# Fitting a minibinder to an Actinoplanes polyketide cyclase/dehydrase/lipid transport protein

An exposed helix rich in leucine and valine, with lysines nearby, poses a problem of both shape and charge: a binder must cover the hydrocarbon without crowding it, while accommodating the positive groups. Such was the site on this target, a polyketide cyclase/dehydrase/lipid transport protein from Actinoplanes. Every binding verdict here came from evaluating a predicted interface, so neither structures nor outcomes were measured.

Target sequence: MSTIHFTETSTATPEQLLAGITDFGPGRQELFANSSDAGLRVHGSGPDWADVTEGAGGVWERLRYDWSDPRRIVMTTTDSNLWGGNSGHTYTLTPLPDGTTRLDAVVVRDGKNLKGKVTGLLLGSVAKGALGKALHNTVKAIEARHAVAR

Starting minibinder, 93 residues: NEELEEEFIEFLEEFIEDLEPIRNDEDAFVDKAEDFFEKAIEFLDELDEELDEEEFREWLEFFRALLDGLENRRLRRRLLRILRRFERRRRRR

Here is the predicted structure of the unmutated complex.
Amino acid sequence: MSTIHFTETSTATPEQLLAGITDFGPGRQELFANSSDAGLRVHGSGPDWADVTEGAGGVWERLRYDWSDPRRIVMTTTDSNLWGGNSGHTYTLTPLPDGTTRLDAVVVRDGKNLKGKVTGLLLGSVAKGALGKALHNTVKAIEARHAVAR
Amino acid sequence: NEELEEEFIEFLEEFIEDLEPIRNDEDAFVDKAEDFFEKAIEFLDELDEELDEEEFREWLEFFRALLDGLENRRLRRRLLRILRRFERRRRRR
């Protein structure tokens, strides 16, 4: 089991980040490399929750999203080909005095099989940079949607 | 095979501990990571003698996706070369 923490600072507001993170419509793959349009299925949703399957590159997981606190998006892994038990993601959005937003991502991966255990070990160590880059790209893509230059 | 899985995980843990101190020395890191990846794939191949070809192909696709996500282009290129060589050798069976 691995637990990793990433931090990003964004010019997007907490509301803009939330809207991007919880947008399960067409084009989500432009924000999230791990959520291809072909692998995305929405099983149900409401005003502050969603039940979705996301996947890309041979890894998929079903996530129960909960943003009843709009500053804390909890994504619980309920099924996956790699991840079991305690797996999930939590994004915390903190508005800063200078008008930017800090995003803290905590990612827990509890491998349920050999491939999951190997992947979790690698992502928590030598491949950790790739996860950080993915989060950075997501944040930048959300910022681009809200750029003032229009 | 739980015992073999534990041995593989311990092997990976030891190499990760070796890589961490040199993570800022790019030449040393890339060389050690390349050696590590080659041994990890060979170890996985030994475990695969009991697996079907479809499952092993899924492992290779999985590794390819991980390598494509690496920021360090030099590291990505060298590890992908190892993976391609391994894929060619396996296809000839």

Each round mutated the best design so far and was judged against it. The starting design could not be placed on the target with confidence.

## Round 1: Glu13 to Gln

Changing Glu13 to Gln, in the binder's first helix, was predicted to be neutral. Removing the charge left the binding mode as uncertain as before, so there were no reliable contacts to compare. The starting design stayed.

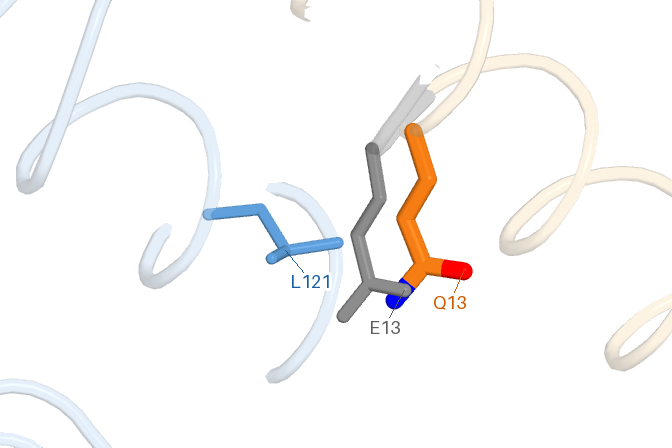
Glu13 to Gln beside target Leu121, with the old side chain gray, the new one orange and target residues blue. Only one of the repeated predictions is pictured each time, with dashes for its possible hydrogen bonds; the description keeps to bonds found in a majority of the models.

## Round 2: Ala65 to Tyr

Ala65 to Tyr, in helix 3, was predicted to strengthen binding. Where the alanine design had no dependable placement, the tyrosine lay against target Gly57 and Val59. A broad ring can cover surface beyond a methyl group's reach, which may have helped settle the binder. Tyr65 was carried forward.

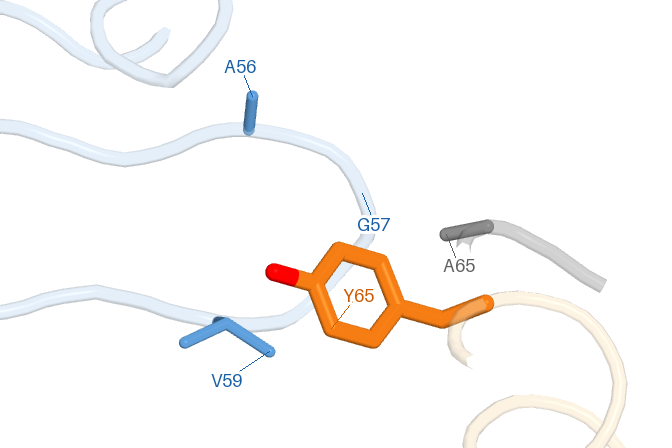
Ala65 to Tyr, with target Ala56, Gly57 and Val59.

## Round 3: Phe62 to Leu

Computed binding went up with Phe62 to Leu, also in helix 3. Phenylalanine had touched target Lys115 and Val118; leucine kept only Lys115. Elsewhere, binder Glu58 formed a salt bridge with Lys115, and binder Tyr65 and Leu66 reached target Leu123. Binder Leu19 lost its packing against target Val126, and Tyr65 left Gly57. The smaller side chain perhaps let helix 3 seat better, and it was kept.

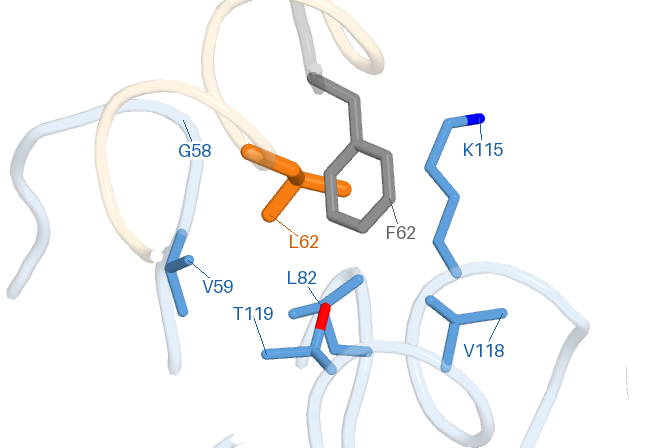
Phe62 to Leu, with target residues including Leu82, Lys115 and Val118.

## Round 4: Phe8 to Trp

Phe8 to Trp, in helix 1, was predicted to be deleterious. Phenylalanine had covered target Leu114 and Val118, whereas tryptophan found no consistent partner. Binder Leu12 gained target Leu121, but binder Tyr65 lost Leu123. The larger ring seemed to fit poorly in this version of the interface, and Phe8 stayed.

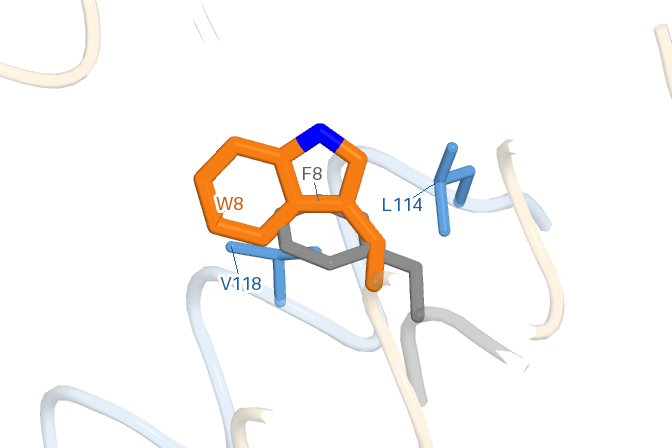
Phe8 to Trp, with target Leu114 and Val118.

## Round 5: Glu5 to Gln

Glu5 to Gln, early in helix 1, left computed binding essentially unchanged. Both side chains rested against target Leu114, suggesting that this contact did not depend on charge. The mutation was dropped.

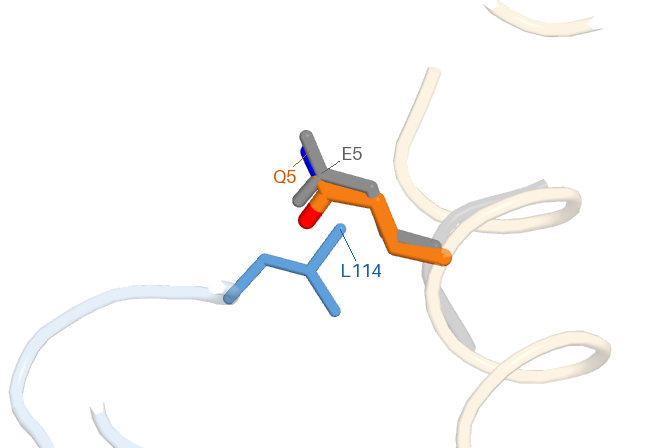
Glu5 to Gln, with target Leu114.

## Round 6: Leu66 to Val

With Leu66 to Val in helix 3, the design was more likely to bind, by the model. Valine retained leucine's contacts with target Leu122 and Leu123. Further off, binder Glu20 gained a salt bridge to target Lys128, and binder Arg23 hydrogen-bonded to the backbone of target Ser125, although it also approached the like charge of Lys128. A shorter side chain plausibly allowed a closer fit. Val66 joined the best design so far.

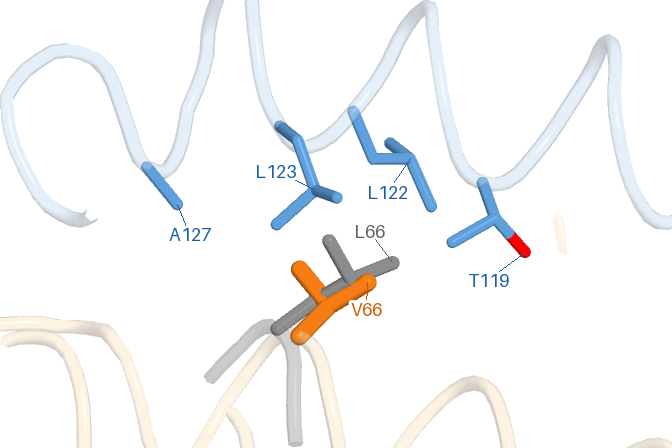
Leu66 to Val, with target Thr119, Leu122, Leu123 and Ala127.

## Round 7: Glu5 to Asp

Glu5 to Asp was predicted to be neutral. The shorter acid still touched target Leu114, and a new contact between binder Glu61 and target Gly58 brought no evident gain. Glu5 remained.

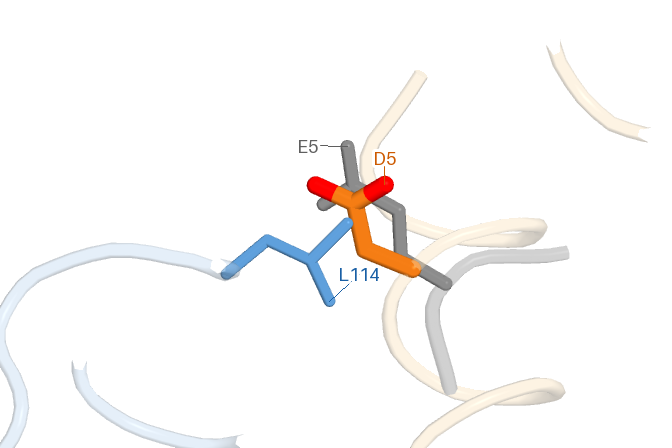
Glu5 to Asp, with target Leu114.

## Round 8: Glu13 to Lys, Leu19 to Ser and Phe63 to Leu

Together, Glu13 to Lys and Leu19 to Ser in helix 1 and Phe63 to Leu in helix 3 were predicted to weaken binding. Glu13 had lain against target Leu121, Leu19 had grazed Val126, and Phe63 had met Leu122; none of the replacements held a stable contact. Binder Ile9 also lost Leu121, Tyr65 lost Leu123, and Glu20 lost its bridge to Lys128. Reduced hydrophobic coverage and added positive charge near a lysine-bearing site were both plausible causes, but no single mutation could be blamed. All were discarded.

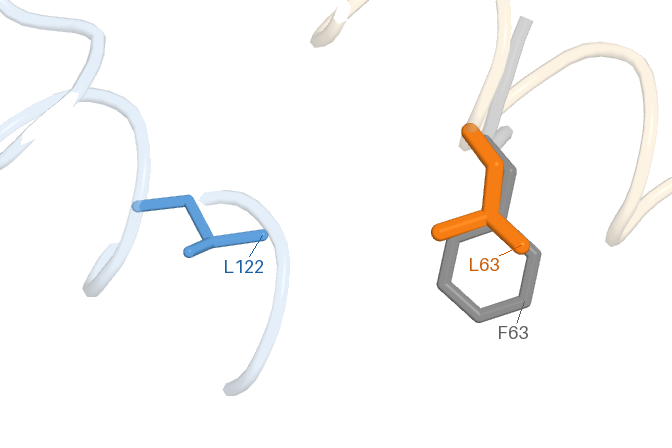
Phe63 to Leu, with target Leu122.

## Round 9: Leu62 to Lys

Computed binding fell sharply with Leu62 to Lys. Leucine had by now nestled against target Leu82 and Lys115; lysine gave up both and touched target Val59 instead. Leucine can lie along the hydrocarbon stem of Lys115, whereas another positive group would probably be repelled and costly to bury. Leu62 stayed.

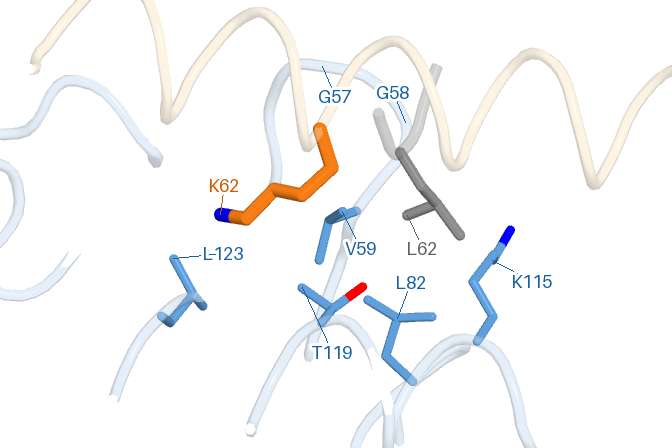
Leu62 to Lys, with target residues including Val59, Leu82 and Lys115.

## Round 10: Phe8 to Leu

Phe8 to Leu made little difference to predicted binding. Leucine kept target Val118 but not Leu114, suggesting that an aromatic ring was dispensable here. The mutation was not adopted.

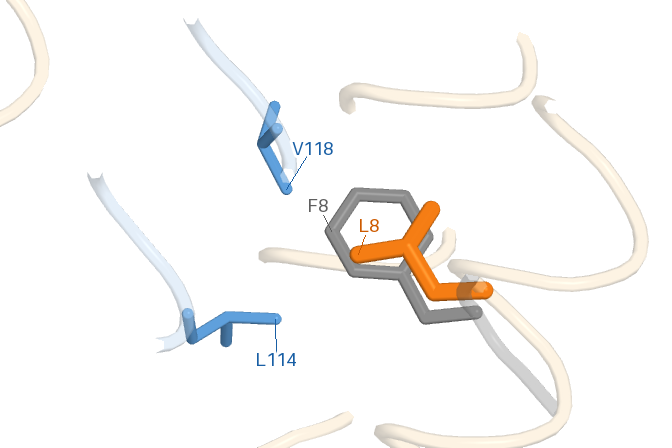
Phe8 to Leu, with target Leu114 and Val118.

## Round 11: Leu70 to Val

Leu70 to Val, in the loop after helix 3, was predicted to be beneficial. Both residues touched target Val126 and Ala127, so the contacts did not explain the gain. The more compact valine may simply have fitted better against these small side chains. It was carried forward.

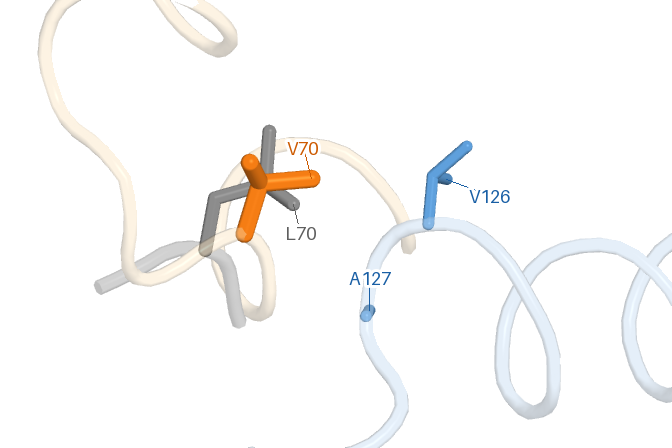
Leu70 to Val, with target Val126 and Ala127.

## Round 12: Phe8 to Trp

On the updated design, Phe8 to Trp was predicted to be neutral. Phenylalanine now touched only target Val118, while tryptophan spanned Leu114 as well. The contrast with round 4 suggested that the intervening valine mutations had changed how the larger ring was accommodated. Phe8 was retained.

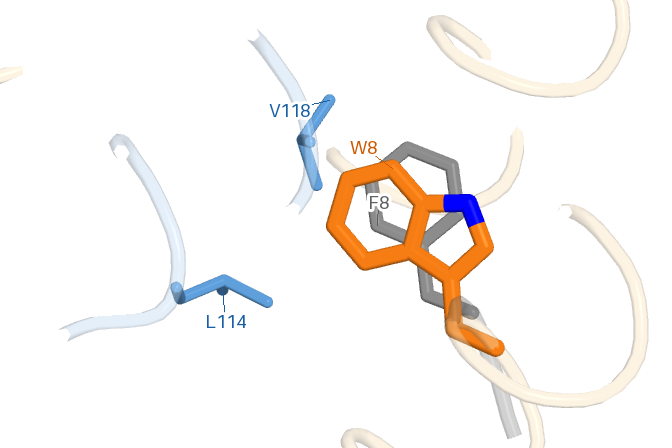
Phe8 to Trp, with target Leu114 and Val118.

## Round 13: Val66 to Met

Val66 to Met made the design far less likely to bind, by the model. Methionine kept target Leu122 and Leu123 and added Thr119. Binder Phe8 regained Leu114, but binder Val70 lost Val126. Since valine had also beaten leucine here, longer side chains probably propped the helices apart. Val66 stayed.

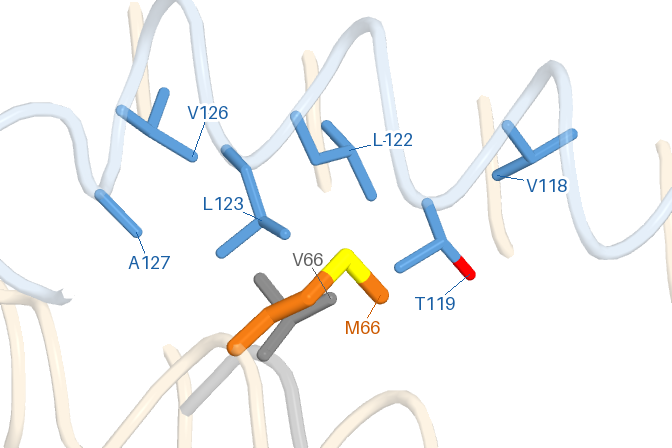
Val66 to Met, with target residues including Thr119, Leu122, Leu123 and Val126.

## Round 14: Glu5 to Asp, Phe8 to Trp and Glu55 to Asp

Combining Glu5 to Asp and Phe8 to Trp with Glu55 to Asp, in helix 3, left computed binding about level. Asp5 kept target Leu114, Trp8 added Leu114 to its Val118 contact, and Asp55 preserved the glutamate's salt bridge to target Lys115. Binder Tyr65 gained a hydrogen bond to target Asn34. These largely conservative swaps were not kept.

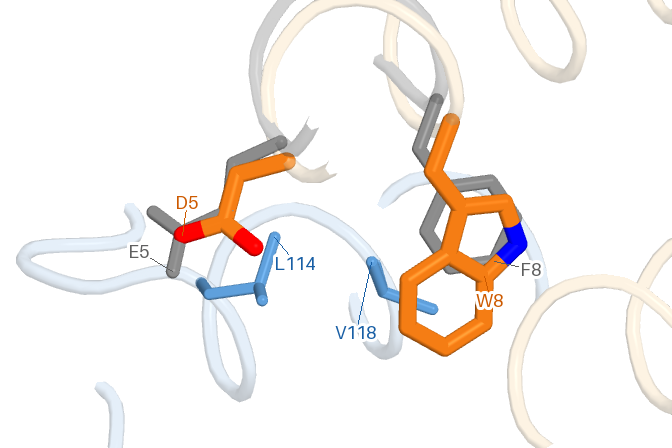
Phe8 to Trp and Glu5 to Asp, with target Leu114 and Val118.

## Round 15: Glu71 to Gln

Glu71 to Gln, in the loop after helix 3, was predicted to be neutral. Glutamate had rested against target Gly129 and Lys133; glutamine kept Lys133 and hydrogen-bonded to the Gly129 backbone. That bond may have offset a lost attraction to the lysine. Glu71 remained.

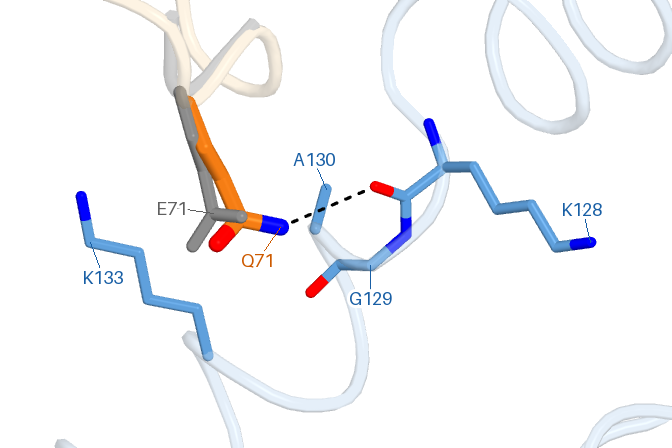
Glu71 to Gln, with target Lys128, Gly129, Ala130 and Lys133.

## Round 16: Glu5 to Asp

Tried alone again, Glu5 to Asp had no appreciable effect on computed binding. Either acid reached target Leu114, as in round 7, and the best design so far was unchanged.

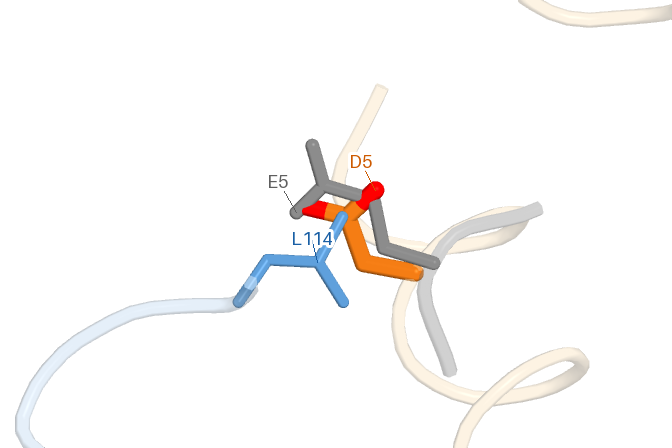
Glu5 to Asp, with target Leu114.

## Round 17: Glu5 to Asp, Phe8 to Trp and Leu67 to Ile

Glu5 to Asp, Phe8 to Trp and Leu67 to Ile were jointly predicted to strengthen binding. Asp5 stayed against target Leu114, and Trp8 extended from Val118 to Leu114. Position 67, in helix 3, had no persistent target contact before or after, and binder Glu55 lost its bridge to Lys115.

The first two mutations had each been neutral on this background, hinting at an indirect effect of Ile67, perhaps on the binder's own packing. It was never tested alone, however, so the credit belonged to the combination. All three were carried forward.

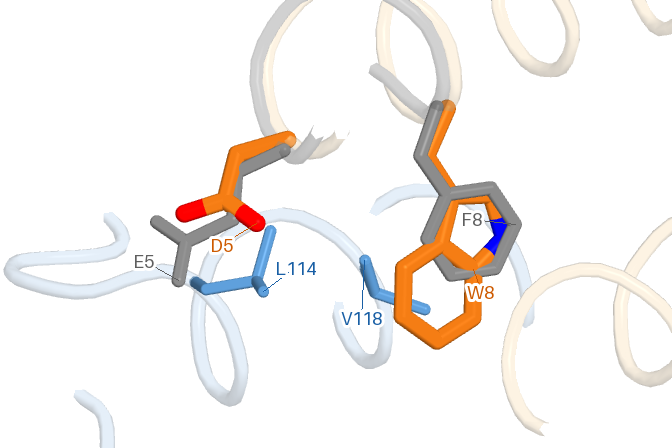
Phe8 to Trp and Glu5 to Asp, with target Leu114 and Val118.

## Round 18: Leu62 to Met

Computed binding went down with Leu62 to Met. Methionine kept target Leu82 and Lys115 and also reached target Gly58 and Val59, while binder Val66 gained Thr119. Wider contact was evidently not enough. With phenylalanine and lysine also inferior here, the position seemed to suit a compact, branched, uncharged side chain. Leu62 stayed.

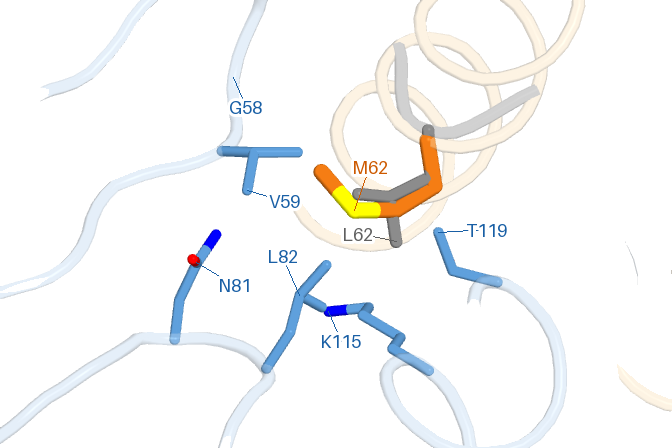
Leu62 to Met, with target residues including Gly58, Val59, Leu82 and Lys115.

## The final design

The round 17 design was the overall best, with a confidently modelled interface and far stronger predicted binding than the start. It carried Glu5 to Asp, Phe8 to Trp, Phe62 to Leu, Ala65 to Tyr, Leu66 to Val, Leu67 to Ile and Leu70 to Val.

Final sequence: NEELDEEWIEFLEEFIEDLEPIRNDEDAFVDKAEDFFEKAIEFLDELDEELDEEEFREWLELFRYVIDGVENRRLRRRLLRILRRFERRRRRR

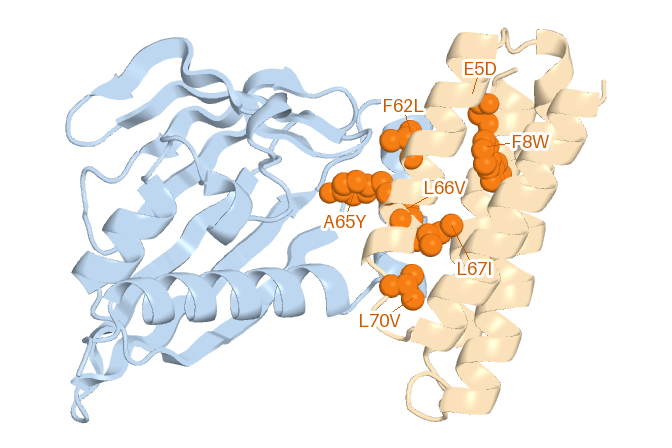
The final complex, with the target pale blue, the binder pale orange and side chains that differ from the start as orange spheres.

## What this target wants from a binder

The predictions favored close hydrophobic coverage of target Leu114, Val118, Leu121, Leu122, Leu123 and Val126. Binder Trp8, Ile9, Leu12 and Ile16 supplied it from helix 1, joined by Phe36, Trp59, Phe63 and Leu79, though most were never varied alone. The clearest preferences lay in and just after helix 3: leucine at 62 against target Leu82 and Lys115, tyrosine at 65 over Val59 and Leu123, and small, branched valines at 66 and 70.

Among polar contacts, binder Glu20 and Glu58 paired with target Lys128 and Lys115, and Arg23 bonded to the Ser125 backbone. Positions 5 and 71 tolerated acids or amides, while position 8 accepted several hydrophobic residues, with tryptophan depending on context.

The predictions argued against positive charge at 62, methionine at 62 or 66, and the combined changes at 13, 19 and 63. They favored side chains sized to let the whole interface close over those that merely touched more of the target.